Mutating a minibinder against a Veillonella relaxase domain

The target was the relaxase/mobilisation nuclease domain from Veillonella.

Target sequence: MAILKFIKRNGMDLPNAIEYIRDEHKTSSNYIFGIQMGIDNPISEFMLIKNLANIQHESKSFTHVVFSLDSDDTISLDTVLEICKGVGELLSRSVYQVLGAIHYKNEAHIHCHYIINSIGLDYKRYEQGMSLWSYKQMINKIIEPYGIKSIPYYQGVKSD

Starting binder sequence: VEEKDLLRFFKMMGRRGKDIVEKHRDTDPEKAVELLRKQLKILEMIKKAAKKLFPNSTELMRTVEEAMREVRKYLKEMEEEAKKQ

Predicted structure:
Amino acid sequence: MAILKFIKRNGMDLPNAIEYIRDEHKTSSNYIFGIQMGIDNPISEFMLIKNLANIQHESKSFTHVVFSLDSDDTISLDTVLEICKGVGELLSRSVYQVLGAIHYKNEAHIHCHYIINSIGLDYKRYEQGMSLWSYKQMINKIIEPYGIKSIPYYQGVKSD
Amino acid sequence: VEEKDLLRFFKMMGRRGKDIVEKHRDTDPEKAVELLRKQLKILEMIKKAAKKLFPNSTELMRTVEEAMREVRKYLKEMEEEAKKQ
Repeated sequence: MAILKFIKRNGMDLPNAIEYIRDEHKTSSNYIFGIQMGIDNPISEFMLIKNLANIQHESKSFTHVVFSLDSDDTISLDTVLEICKGVGELLSRSVYQVLGAIHYKNEAHIHCHYIINSIGLDYKRYEQGMSLWSYKQMINKIIEPYGIKSIPYYQGVKSD
Repeated sequence: VEEKDLLRFFKMMGRRGKDIVEKHRDTDPEKAVELLRKQLKILEMIKKAAKKLFPNSTELMRTVEEAMREVRKYLKEMEEEAKKQ
């Protein structure tokens, strides 16, 4: 079963969060990608927009999301990459820079970490943007053709 | 804000225009139109900021205008494609 989770705690600053998800023991350069950004210097990419928006002090400098695939799903890493890029595009909603890294080495479950800039290309602060139900529905349409078990959800009610 | 970061950003935005077309031309040209219009709006907003920061940089303005020209070209192509479908 696939799981989508918005990480609530932000004890890590942006540079350390980026280094955490890019860890060579968990991922490789072929499975790191950017939405609305390049990946060569992700810190510089994020700071460009923060500086253009004149953001000097903020309590939350990024949003962290994890998308997990079930261990029973037998799909290629290249297919996983395409799925995770699609999820990244949903999270970006066409205006937010998203750095994605697929953690697949020594993992019980393949998962993708997303780091999303706190400020969009439209200079607006990031918010979830859609209900968790809506995200799950759109993700289920992405994964259904590959036979991956749907993310459980409840319309109009909290779900986990 | 460094001028080189804006130059790289504008070039990336132009390249994303091509990627949008390649992904959606055959399956969902209406989606490509939506995304390309958003891309152009973003370029216009950030071009304004770039002009304030580097008012004398002809290279920066040339680079953003080239990216916008590419995105406008792709937008026109996808609008025509959407009419066929």

All structures and effects on binding described here were computed predictions, not measurements.

In the V1E variant, predicted recognition of the target was far poorer than in the starting design. V1, at the binder's N-terminus, had rested against target N51 and L52, whereas glutamate made no lasting contact. The salt bridge from binder R8 to target E45 also disappeared. A charged group was probably a poor substitute for valine beside the nonpolar L52.

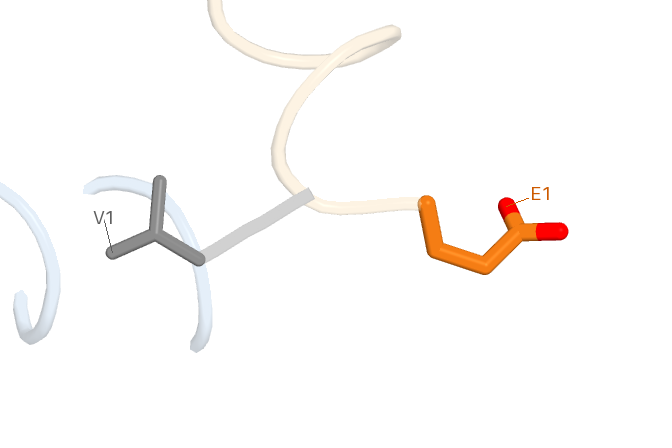
V1E, with the old binder laid onto the new pose, the old side chain gray and the new one orange; target residues, blue in the close-ups, are too distant to be drawn here. The close-ups each come from a single predicted structure, whose polar contacts are dashed; a bond that most other predictions lack is treated as absent in the text.

R16S greatly weakened the modelled interaction. From the binder's first helix, R16 had lain against target Q36, hydrogen-bonded to it and formed a salt bridge with target E89. With serine, the binder could not be placed reliably on the target. The short, neutral side chain presumably lacked the reach to work this polar region.

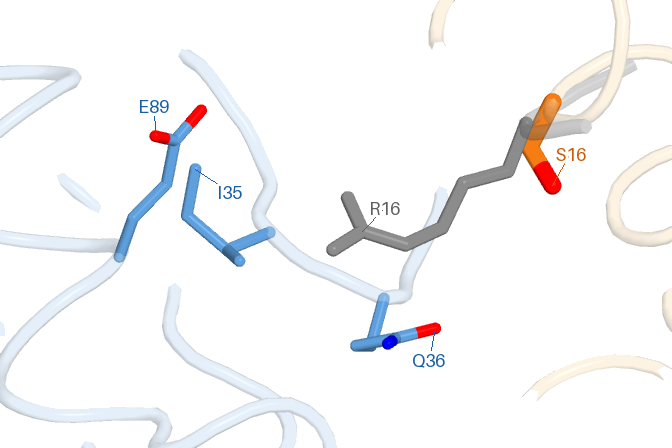
R16S, shown with target I35, Q36 and E89.

Given I42A, binding was expected to diminish. I42, in the binder's second helix, had packed against target V95 and L121, and alanine kept only L121. New contacts from binder F9 to target I49 and from binder M13 to target L121 did not compensate. Alanine probably left too little side chain to engage the loop carrying V95.

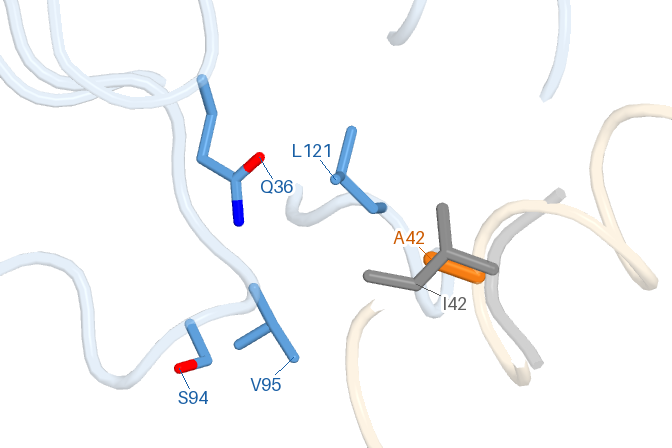
I42A, shown with target Q36, S94, V95 and L121.

D5Y brought a large predicted loss of affinity. D5, in the first helix, had sat against target L48, and the tyrosine variant had no dependable binding pose. An aromatic ring might seem a good partner for leucine, but it may have been too bulky here. The starting design remained the current lead.

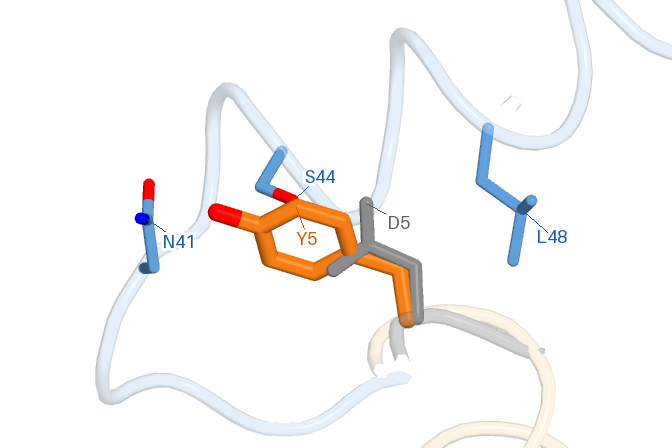
D5Y, laid onto the earlier design's pose and shown with target N41, S44 and L48.

The computed effect of Q39K on binding was about neutral. Q39, in the second helix, had only grazed target Q36. Lysine hydrogen-bonded to it, and binder M12 gained contact with target M37, but binder R16 lost its hold on target Q36 and E89. The gains and losses may have cancelled, which also suggested that those R16 contacts alone did not explain the R16S result.

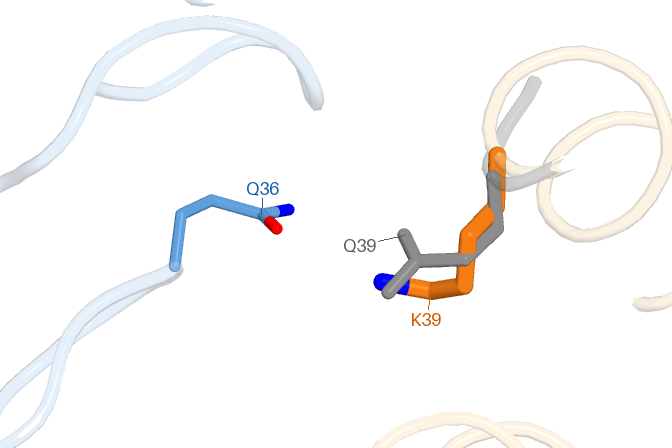
Q39K, shown with target Q36.

In the V1L variant, predicted recognition was poorer than in the current lead. Leucine kept valine's contact with target L52 but exchanged target N51 for L48. Together with V1E, this suggested that the position called for a compact shape as well as nonpolar character.

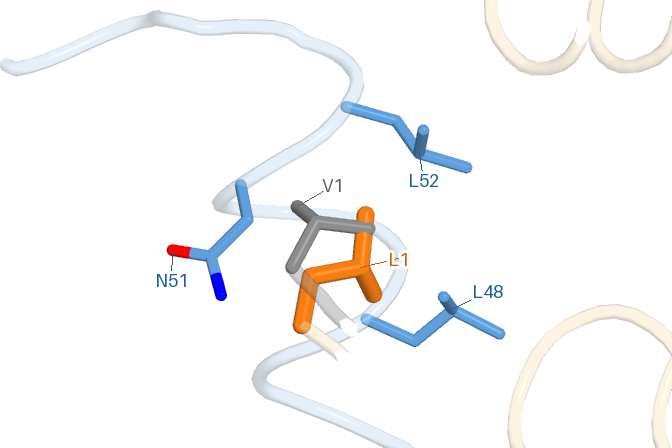
V1L, shown with target L48, N51 and L52.

A49K strengthened the modelled interaction. A49, in the second helix, had scarcely reached target L52 and Y123. Lysine packed against both and hydrogen-bonded to the L52 backbone, while binder I46 gained contact with target L121. Lysine carries a long hydrocarbon stem beneath its charge, and this probably filled space that alanine had left empty. The variant became the current lead.

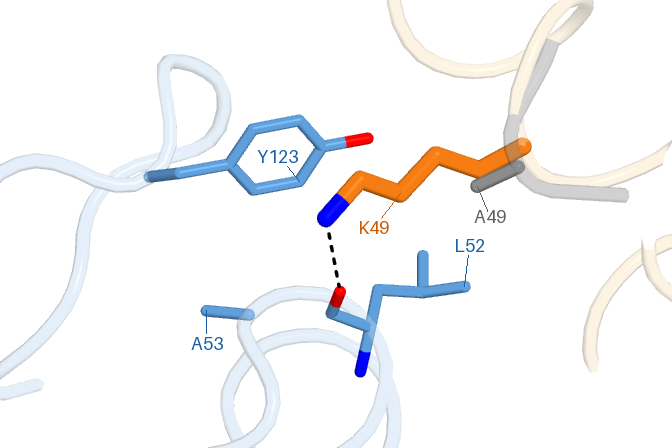
A49K, shown with target L52, A53 and Y123.

With R8Y, binding was expected to be essentially unaltered. R8, in the first helix, had formed a salt bridge with target E45, and tyrosine lay against that glutamate instead. The charge pair appeared dispensable, perhaps because salt bridges near water often contribute little net energy.

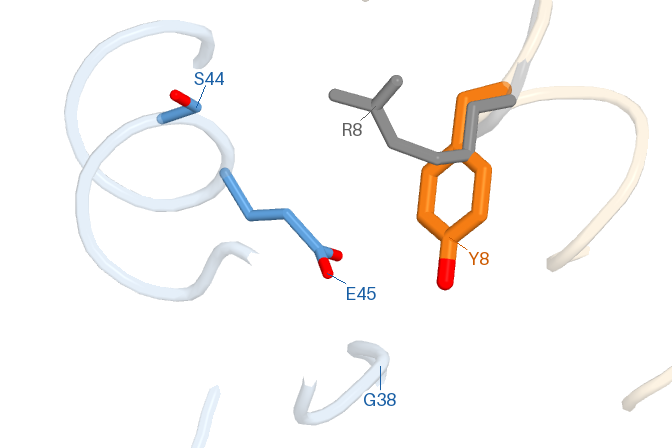
R8Y, shown with target G38, S44 and E45.

Q39F registered as a predicted loss of affinity. Phenylalanine, like glutamine, only brushed target Q36, although binder K38 gained a hydrogen bond to the backbone of target R93. The contacts did not explain the loss. One possibility was that a nonpolar ring suited this polar neighbourhood less well than glutamine or lysine.

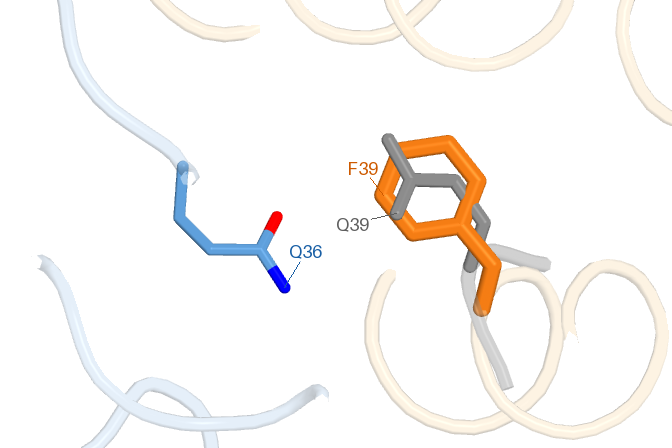
Q39F, shown with target Q36.

The computed effect of I42N, judged against the current lead, was an improvement. Asparagine gave up isoleucine's contact with target V95, kept target L121 and hydrogen-bonded to the backbone of target S94. Binder Q39 now hydrogen-bonded to target Q36, while binder R16 ceased to. Binder M45 gained a backbone hydrogen bond with target Y123, and binder I46 packed against target L52.

Alanine had also lost V95 but offered nothing in its place, so asparagine probably succeeded by engaging the same loop through its backbone. The variant, carrying A49K and I42N, became the current lead.

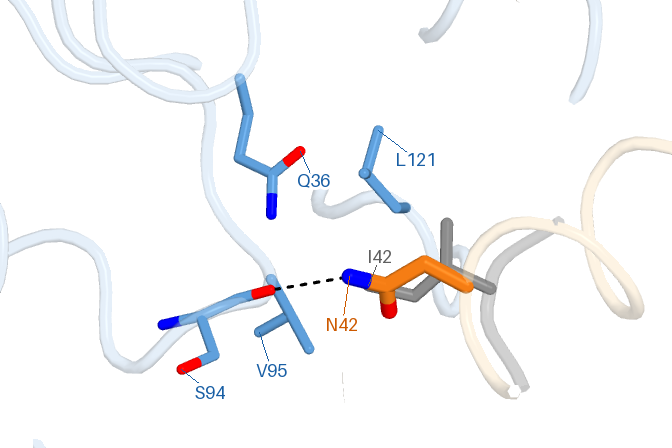
I42N, shown with target Q36, S94, V95 and L121.

In the F9M variant, predicted recognition was about equal to that of the current lead. F9, in the first helix, had packed against target L48, I49 and L121. Methionine retained L48 and I49, suggesting that this hydrophobic patch could accept a sizeable nonpolar side chain without an aromatic ring.

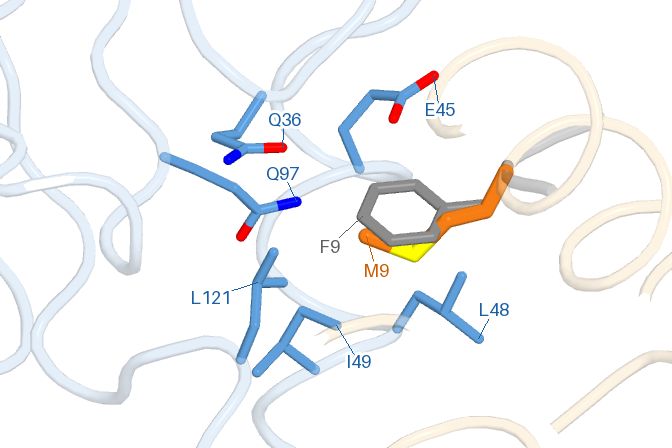
F9M, shown with target Q36, E45, L48, I49, Q97 and L121.

K49I left the modelled interaction much as it was. Isoleucine lost lysine's hydrogen bond to the backbone of target L52 but still packed against target L52 and Y123. This supported the inference that lysine's advantage over alanine came mainly from filling space.

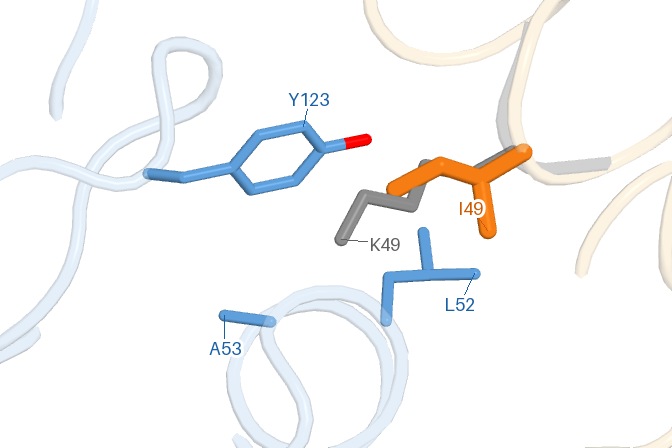
K49I, shown with target L52, A53 and Y123.

Given K23N, little change in binding was expected. K23, in the first helix, had formed a salt bridge with target E82, whereas the shorter, uncharged asparagine made no persistent contact. This charge pair, too, seemed to add little.

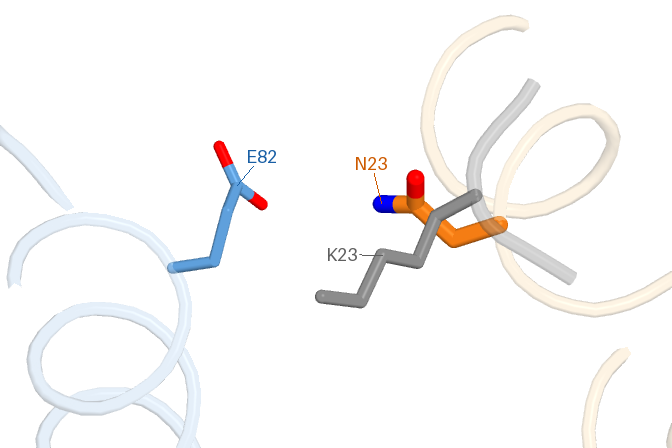
K23N, shown with target E82.

L53Y made no clear difference to predicted affinity. L53, in the second helix, had been in only marginal contact with target L52. Tyrosine packed against that residue and hydrogen-bonded to the backbone of target N51, and binder D5 gained a hydrogen bond to target S44. Why these additions brought no benefit was not evident from the contacts.

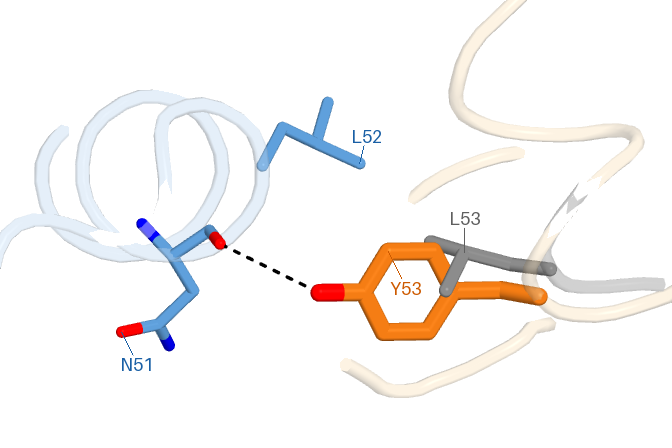
L53Y, shown with target N51 and L52.

The computed effect of R8L was roughly neutral. In the current lead, R8 now only skimmed target E45. Leucine made no stable contact, while binder F9 gained one with target Q97. As with R8Y, the result suggested that little depended on this arginine.

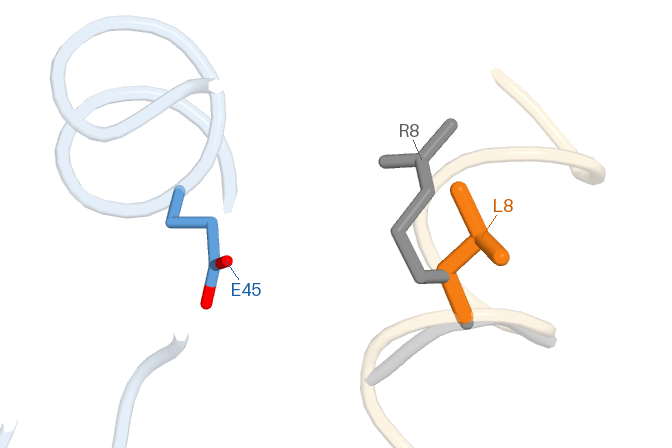
R8L, shown with target E45.

In the M45L variant, predicted recognition roughly matched that of the current lead. M45, in the second helix, had packed against target D122 and Y123. Leucine lost the packing on Y123 but kept D122 and the backbone hydrogen bond with Y123. A bond made through the binder's main chain can survive a side-chain exchange, which may explain the tolerance.

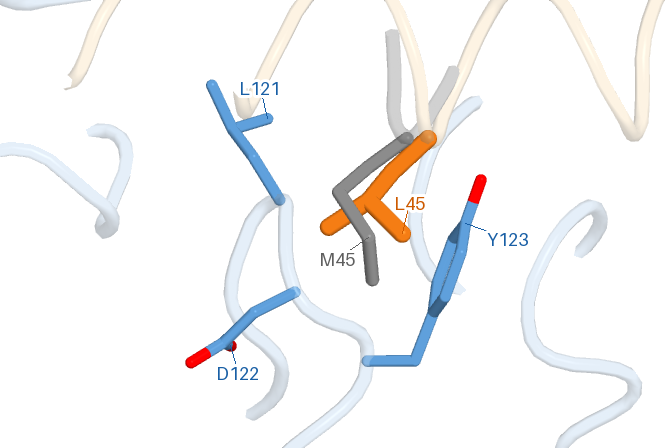
M45L, shown with target L121, D122 and Y123.

K49R left the modelled interaction essentially unchanged. Arginine reproduced lysine's packing against target L52 and Y123 and its hydrogen bond to the L52 backbone, as might be expected of another long, basic side chain. Lysine was retained.

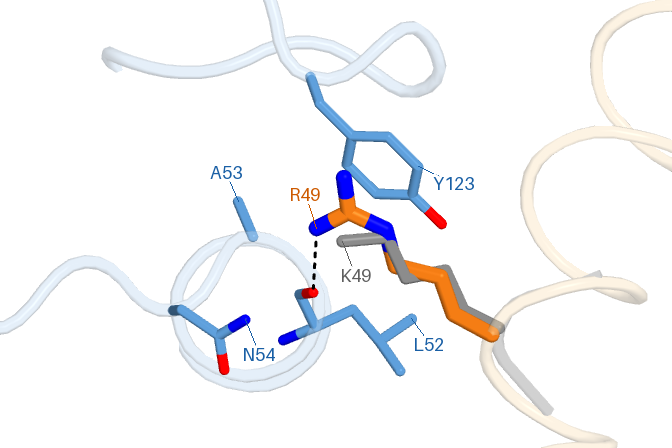
K49R, shown with target L52, A53, N54 and Y123.

The best design overall therefore carried A49K and I42N and no other mutation. It was predicted to bind far better than the starting design, with a confidently modelled interface.

Final binder sequence: VEEKDLLRFFKMMGRRGKDIVEKHRDTDPEKAVELLRKQLKNLEMIKKKAKKLFPNSTELMRTVEEAMREVRKYLKEMEEEAKKQ

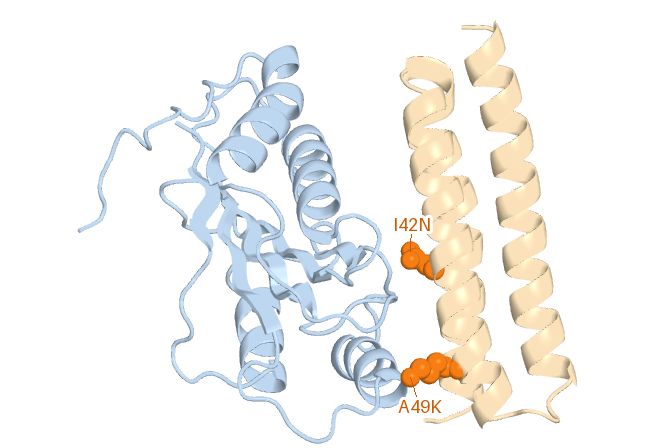
The whole final complex, with the target pale blue, the binder pale orange and the side chains that differ from the start as orange spheres.

For this target, the predictions favored covering the nonpolar surface formed by its L48, I49, L52, L121 and Y123. Binder V1, L6, F9, M45, I46 and K49 supplied that cover. Valine was preferred at binder position 1, while phenylalanine or methionine served at 9 and methionine or leucine at 45. Position 49 needed enough side chain to pack against target L52 and Y123, which lysine, arginine and isoleucine all provided. L6 and I46 were never mutated, so their importance could only be inferred from their contacts.

Beside this surface, the predictions favored polar partners for the target's loops: asparagine at binder position 42 for the backbone of target S94, and glutamine or lysine at 39 for target Q36. They also favored keeping arginine at binder position 16, near target Q36 and E89, and aspartate at 5, although only one alternative was tried at each. Salt bridges to target E45 and E82 appeared optional, and the extra contacts of tyrosine at binder position 53 brought no clear gain. The binder mutations to avoid were V1E, D5Y and R16S, which carried large predicted losses, followed by V1L, Q39F and I42A.